The target is small ubiquitin-related modifier 1 from Danio rerio.

Target sequence: MSDTETKPSSDGGEKKDGEYIKLKVIGQDNSEIHFKVKMTTHLKKLKESYSQRQGVPVNSLRFLFEGQRITDNLTPKELGMEDEDVIEVYQEQTGG

Starting antibody Fv, numbered sequentially along its heavy (H:) and light (L:) chains: VH: EVQLVQSGAEVKKPGESLKISCKGSGYTYTHYYMGWVRQMPGKGLEWMGIIRLDDGRTRYSPSFQGQVTISADKSISTAYLQWSSLKASDTAMYYCARTTSRVYYPIHFLYWGQGTLVTVSS VL: QSVLTQPPSVSGAPGQRVTISCTGSSSYIGPGTSVHWYQQLPGTAPKLLIYGNNDRPSGVPDRFSGSKSGTSASLAITGLQSEDEADYYCQSYESISRLLVFGGGTKLTVL

Predicted complex (target, then binder):
């Protein structure tokens, strides 16, 4: 480790602390809740935290990023997410 | 109702700059996307890039990265497509297109502008 | 060339059924993806015809339908009419790369 802590090496993501981004989660009522997550962290916790705030089971909600379903084990990095990206939340559909 | 109105046709010479516009109306949410699509004479549709109006963040097709600039002014619901130096091969019809206010399906374009014809000739 | 492959042309007589294929890699057409279709009548802007594989926007008649299986999507047109003579494009959105792609287009001729 170099003594020059003010400008760390540009080596890959291991030197970065797992970059945090802000994600905007928007419900069907247009309410907006913001989460800060690491790019490499599974989005399960975000989904659970949002569902708890809404007072509903997590399995009753569908979380979408640009129309793609967010499953529990996906990370922001795997989805190509960036800071300020939007997650849209809907009720789970039972048919159709 | 959503409408997209594009700026008028352009006749330019190689090397000139150009900025064309696409003004949207009839919607209130800012988390939707506007895209630009090129259609060369007698050819198919080519996606050039997309912009999220609320923060101006862009994503370009690899074929157009560095060739054009997509920008927006969300205060007037307008997206722009601009060239710093036109080539004769930029002669084409350019469409703007927009997603719905909510993106329930993978990105697709429900609303289309009428097109802007750009002619570049010496 | 295009990552989504369509036949350059198809034709049919009035009243017949035609299909237009769109094939690509699994990241564009495979499970969990959606394929959208556009109609472009001569001299006009494209118009969304099918979205999410098989849904129709308001105003699109039910003789237009879509399907997807494996890495292939298909647009079907039944009861073919002269007004259906147009170019048709499939489109996909690869969510990881966040790239949007159109197929090369198919010219439909009504005989």
């Amino acid at each position: 480790m170099s003594d020059t802590e003010t400008k760390p090496s540009s080596d890959g993501g291991e030197k970065k602390d797992g970059e945090y981004i802000k994600l905007k989660v928007i419900g069907q009522d247009n309410s907006e809740i913001h989460f800060k997550v690491k790019m490499t962290t599974h989005l399960k916790k975000l989904k659970e935290s949002y569902s708890q705030r809404q007072g509903v089971p997590v399995n009753s909600l569908r979380f979408l990023f640009e129309g793609q379903r967010i499953t529990d084990n996906l990370t922001p990095k795997e989805l190509g997410m960036e800071d300020e990206d939007v997650i849209e939340v809907y009720q789970e559909q039972t048919g159709g | 109702e959503v409408q997209l109105v594009q700026s008028g046709a352009e006749v330019k010479k190689p090397g000139e700059s150009l900025k064309i516009s696409c003004k949207g109306s009839g919607y209130t949410y800012t988390h939707y996307y506007m895209g630009w699509v090129r259609q060369m004479p007698g050819k198919g549709l080519e996606w050039m890039g997309i912009i999220r109006l609320d923060d101006g963040r862009t994503r370009y097709s690899p074929s157009f990265q560095g060739q054009v600039t997509i920008s927006a002014d969300k205060s007037i619901s307008t997206a722009y497509l601009q060239w710093s130096s036109l080539k004769a091969s930029d002669t084409a019809m350019y469409y703007c297109a927009r997603t719905t206010s909510r993106v329930y399906y993978p990105i697709h374009f429900l609303y289309w502008g009428q097109g802007t014809l750009v002619t570049v000739s010496s | 060339q295009s990552v989504l492959t369509q036949p350059p042309s198809v034709s049919g007589a009035p009243g017949q059924r035609v299909t237009i294929s769109c094939t690509g890699s699994s990241s564009y057409i495979g499970p969990g993806t959606s394929v959208h279709w556009y109609q472009q009548l001569p001299g006009t802007a494209p118009k969304l015809l099918i979205y999410g594989n098989n849904d129709r926007p308001s105003g699109v008649p039910d003789r237009f339908s879509g399907s997807k299986s494996g890495t292939s999507a298909s647009l079907a047109i039944t009861g073919l009419q002269s007004e259906d003579e147009a170019d048709y494009y499939c489109q996909s959105y690869e969510s990881i790369s966040r790239l949007l792609v159109f197929g090369g287009g198919t010219k439909l001729t009504v005989l």

All structures and all shifts in binding described here are computed, not measured.

It is through H:p.Val103Leu that the binder is first modified, and its predicted affinity for the target rises. In CDR-H3, valine rests against target Glu66 and makes backbone hydrogen bonds to target Gly67 and Glu88. Leucine keeps all but the Gly67 bond, while the H:His31 hydrogen bond to Glu32 and the L:Arg98 salt bridge to Asp85 disappear (unprefixed residues are the target's). These contacts do not explain the gain. This variant becomes the parent.

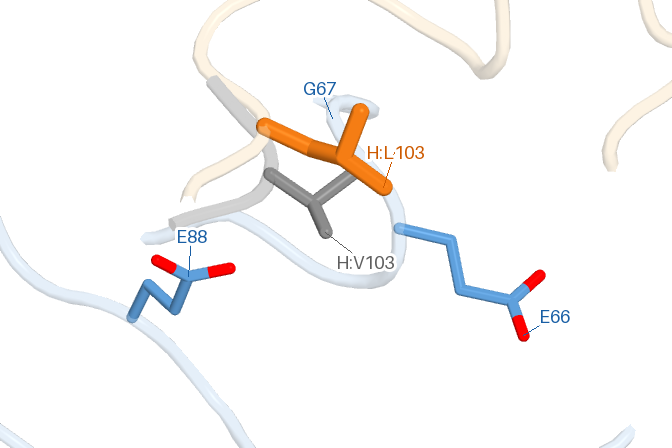
H:p.Val103Leu beside Glu66, Gly67 and Glu88, with the old side chain gray, the new one orange and target residues blue. Here and below, any dashes link polar atoms that lie close in one sampled model; only those that persist from model to model count as bonds in the text.

After H:p.Tyr105Asp, modelled binding of the target deteriorates. This CDR-H3 tyrosine only grazes Glu66 and Gly67, yet with aspartate the binder cannot be placed reliably. A new negative charge may be unwelcome near Glu66, or the ring may help shape the loop. The parent is retained.

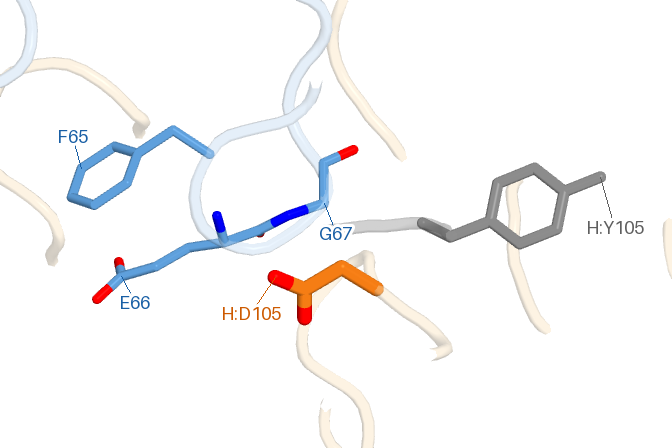
H:p.Tyr105Asp overlaid on the parent's pose, near Phe65, Glu66 and Gly67.

Variant H:p.Pro106Gly behaves in the predictions as a greatly improved binder. Proline in CDR-H3 lies against Gly67, whereas glycine makes only faint contact there and with Glu66. H:Leu103 recovers the backbone hydrogen bond to Gly67, although H:Tyr33 and H:Ile107 stop packing against Glu66. Glycine permits backbone angles that proline forbids, which may let the loop settle more comfortably on the target. The change is carried forward.

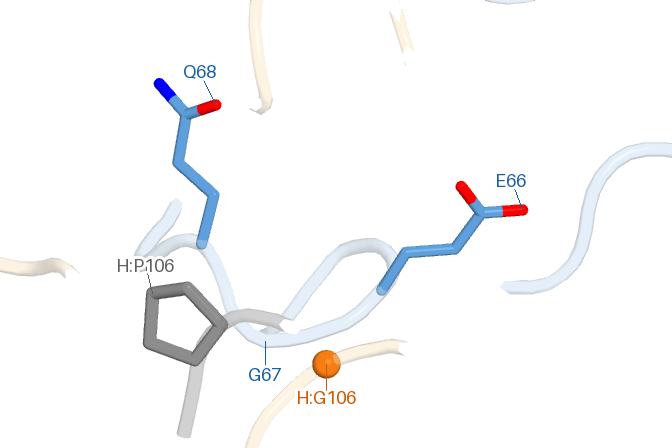
H:p.Pro106Gly with target Glu66, Gly67 and Gln68.

The L:p.Ser95Val variant is expected to leave the binder about as able to bind as the parent. Serine in CDR-L3 touches Gln68 and hydrogen-bonds to it. Valine gives up that bond but spreads across Phe65, Glu66 and Gln68, while L:Arg98 loses its Phe65 contact and Glu66 salt bridge. The gains and losses plausibly cancel, and serine stays.

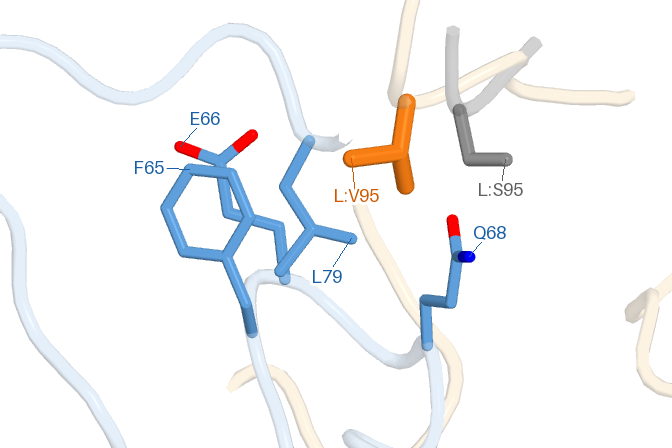
L:p.Ser95Val among target Phe65, Glu66, Gln68 and Leu79.

Taken on its own, H:p.Arg52Phe appears to weigh heavily against predicted binding. The CDR-H2 arginine donates a hydrogen bond to the backbone of Glu84, within an acidic target loop. Phenylalanine offers neither a donor nor a positive charge, which may be why no dependable binding pose emerges. The change is dropped.

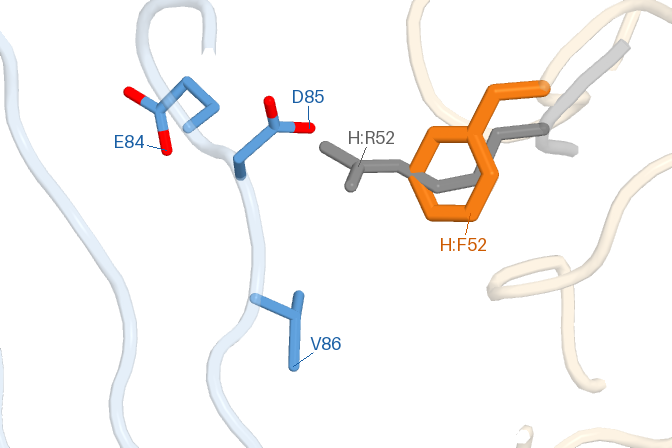
H:p.Arg52Phe next to target Glu84, Asp85 and Val86.

With L:p.Ser95Leu + L:p.Arg98Phe the binder is modified twice in CDR-L3, and its computed affinity falls sharply. In the parent, L:Arg98 lies against Phe65, forms salt bridges with Glu66 and Asp85, and hydrogen-bonds to the Gly80 backbone. Phenylalanine touches Phe65 and Leu79 but makes none of the polar links, and L:Leu95 meets Gln68 without serine's hydrogen bond. Nonpolar contact seems a poor substitute here, though the two effects cannot be separated. Neither change is kept.

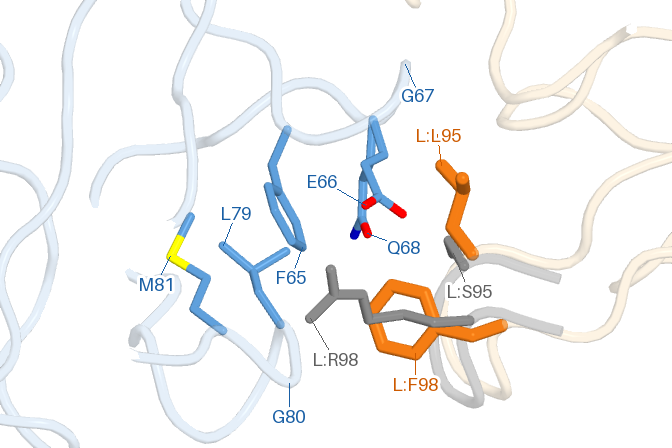
L:p.Ser95Leu + L:p.Arg98Phe with target Phe65 to Gln68 and Leu79 to Met81.

Predicted binding after H:p.His31Asn remains comparable to the parent's. Histidine in CDR-H1 leans on Ile26, while asparagine instead touches Val86 and hydrogen-bonds to Glu88. One modest set of contacts with the target's strands apparently replaces another of similar worth. The parent keeps histidine.

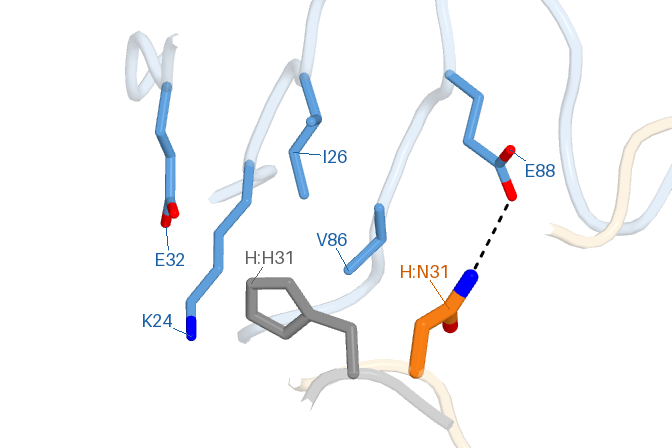
H:p.His31Asn facing target Lys24, Ile26, Glu32, Val86 and Glu88.

Variant H:p.Tyr105Asn + L:p.Arg98Gln is modelled as a severely compromised binder. Asparagine, like tyrosine, hardly reaches Gly67. Glutamine preserves the bond to the Gly80 backbone but loses both salt bridges and the Phe65 contact. Elsewhere, H:Tyr104 loses its Arg62 hydrogen bond and Leu64 contact, and L:Ser95 no longer packs against Gln68. Removing a positive charge from between two acids is a likely cost, but the heavy-chain change may contribute too. The parent stands.

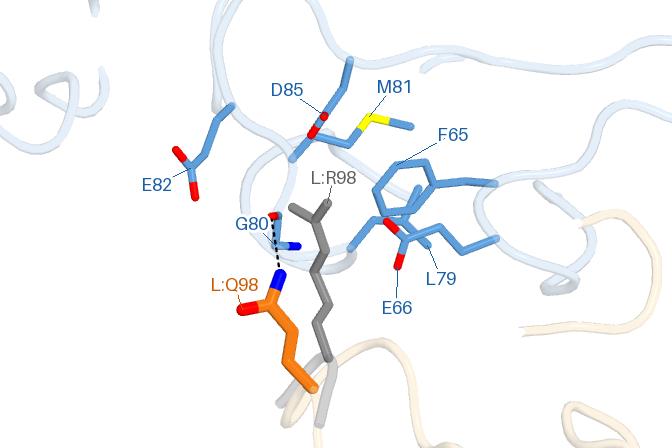
L:p.Arg98Gln with target residues including Phe65, Glu66, Gly80 and Asp85.

The H:p.Tyr33His variant is predicted to leave the binder far less able to bind the target. The CDR-H1 tyrosine hydrogen-bonds to Glu66, and the shorter histidine may be unable to span that distance. The variant has no trustworthy pose in which to check this, and tyrosine is retained.

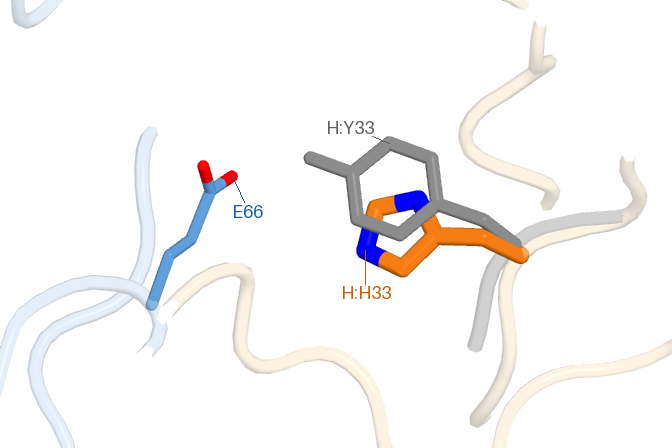
H:p.Tyr33His superimposed on the parent's pose, beside target Glu66.

Taken together, H:p.Gly106Gln + L:p.Arg98Lys appear to disfavor modelled binding strongly. Glutamine adds contact with Gly67. Lysine holds the Gly80 backbone bond but, despite its charge, makes neither salt bridge and leaves Phe65, while L:Tyr93 stops packing against Glu66. Arginine's broad, flat guanidinium group may reach several partners in a way lysine cannot, and the loss of glycine's flexibility could also matter. Both changes are set aside.

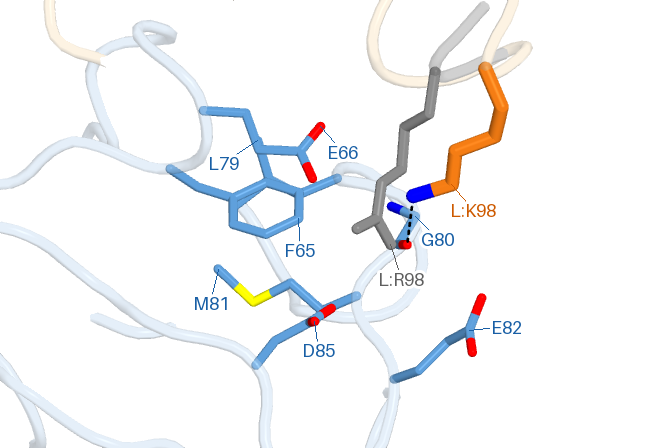
L:p.Arg98Lys amid target Phe65, Glu66, Gly80, Asp85 and their neighbors.

Through H:p.Gly106Arg the binder is modified at the CDR-H3 glycine alone, and its expected affinity falls steeply. Glycine only brushes Glu66 and Gly67, and the arginine variant finds no convincing placement despite the nearby acid. Alongside the proline and glutamine results, this suggests that small size or backbone freedom counts for more here than added contact or charge. Glycine stays.

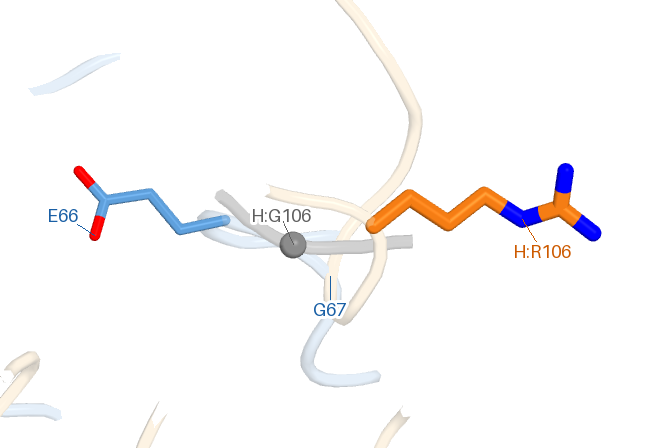
H:p.Gly106Arg laid over the parent's pose, with target Glu66 and Gly67.

After H:p.Asp55Thr + L:p.Asp55Asn, computed binding of the target improves. In CDR-H2, aspartate scarcely meets Glu84, whereas threonine sits against it. The CDR-L2 position has no stable target contact before or after. H:Tyr33 gains packing against Glu66 and H:Arg57 against Glu82, while L:Ser95 loses its hydrogen bond to Gln68. Shedding two negative charges probably eases the approach to an acidic surface, though neither change can be credited alone. Both enter the parent.

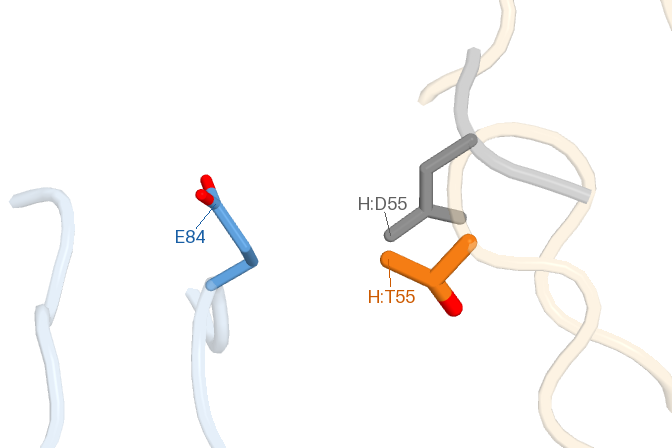
H:p.Asp55Thr alongside target Glu84.

Variant H:p.Leu103Gly behaves as a much weaker binder in the predictions. The backbone hydrogen bonds to Gly67 and Glu88 survive, but both this position and H:Tyr33 lose their packing against Glu66. With leucine ahead of valine and far ahead of glycine, the site seems to need side-chain bulk as well as backbone pairing. Leucine remains.

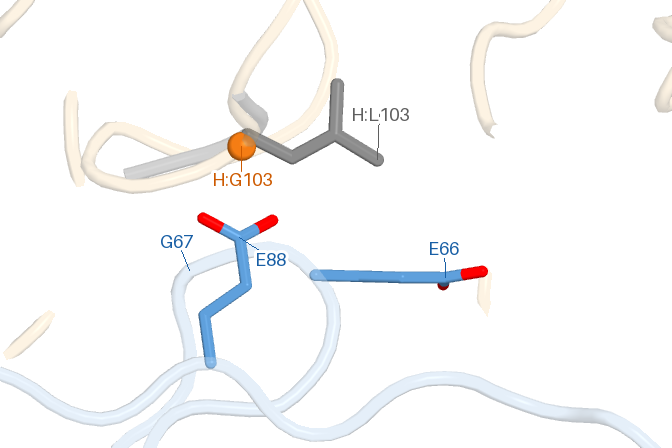
H:p.Leu103Gly by target Glu66, Gly67 and Glu88.

The H:p.Arg102His + H:p.Tyr104Trp variant is expected to leave the binder much less able to bind. In CDR-H3, H:Arg102 forms a salt bridge with Glu88 and hydrogen bonds to Asn30, Tyr90 and the Gly27 backbone, while histidine manages only a hydrogen bond to Glu88. Tryptophan keeps tyrosine's contacts with Leu64 and Tyr90, reaches Gln28 and bonds to Glu88, but abandons Arg62, tyrosine's hydrogen-bond partner. The new contacts apparently cannot repay the lost polar network, though each change's share is unknown. The parent is unchanged.

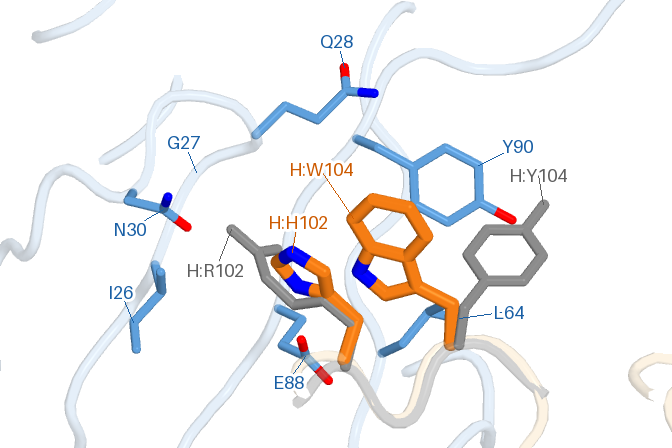
H:p.Arg102His + H:p.Tyr104Trp with target Ile26 to Gln28, Asn30, Leu64, Glu88 and Tyr90.

Taken as a pair, H:p.Arg52Trp + H:p.Arg57Tyr appear highly unfavorable to predicted binding. In the parent, both CDR-H2 arginines form salt bridges with Asp85. H:Arg57 also pairs with Glu82 and bonds to the Asp83 backbone, while H:Arg52 bonds to the Glu84 backbone. The aromatic variant cannot be positioned with confidence. Losing these links presumably outweighs any relief of repulsion between H:Arg52 and Lys24, and neither change is adopted.

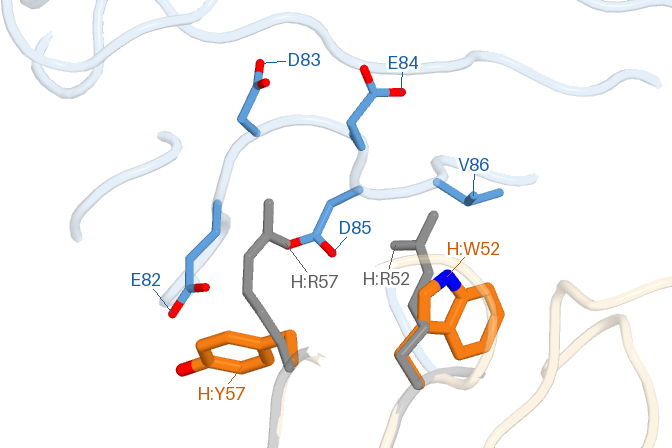
H:p.Arg52Trp + H:p.Arg57Tyr overlaid on the parent's pose, along target Glu82 to Val86.

The best design overall carries H:p.Asp55Thr + H:p.Val103Leu + H:p.Pro106Gly + L:p.Asp55Asn. It is predicted to bind far better than the starting Fv, and its interface is modelled with confidence.

Final sequence: VH: EVQLVQSGAEVKKPGESLKISCKGSGYTYTHYYMGWVRQMPGKGLEWMGIIRLDTGRTRYSPSFQGQVTISADKSISTAYLQWSSLKASDTAMYYCARTTSRLYYGIHFLYWGQGTLVTVSS VL: QSVLTQPPSVSGAPGQRVTISCTGSSSYIGPGTSVHWYQQLPGTAPKLLIYGNNNRPSGVPDRFSGSKSGTSASLAITGLQSEDEADYYCQSYESISRLLVFGGGTKLTVL

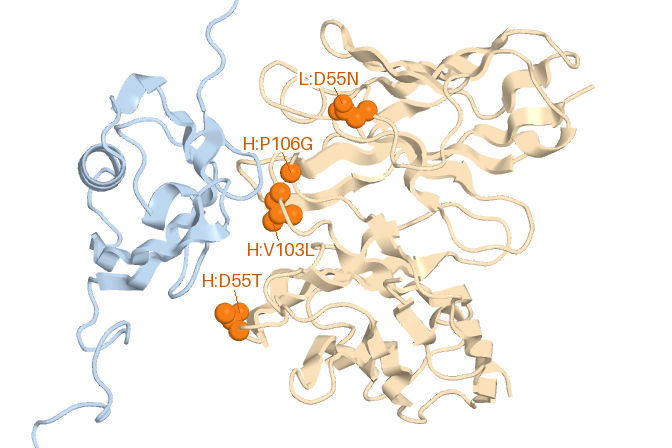
The whole final complex, with the target pale blue, the binder pale orange and side chains that differ from the start as orange spheres.

Against this target, the predictions favor arginines that combine salt bridges with hydrogen bonds to the backbone: H:Arg52 and H:Arg57 at the acidic loop from Glu82 to Asp85, H:Arg102 at Glu88, and L:Arg98 at Glu66 and Gly80. Glu66 is also held by H:Tyr33, L:Tyr93 and H:Arg59, though the latter two are never varied. In CDR-H3, the preferred arrangement is an aliphatic side chain at H:103, a tyrosine at H:104 spanning Arg62, Leu64 and Tyr90, and glycine at H:106. Neutral polar residues at H:55 and L:55 are favored as a pair, while H:31 tolerates asparagine and L:95 valine. The predictions argue against trading interface arginines for aromatic or shorter residues, shortening H:Tyr33, stripping the side chain from H:103, and placing an acid at H:105 or a bulky residue at H:106.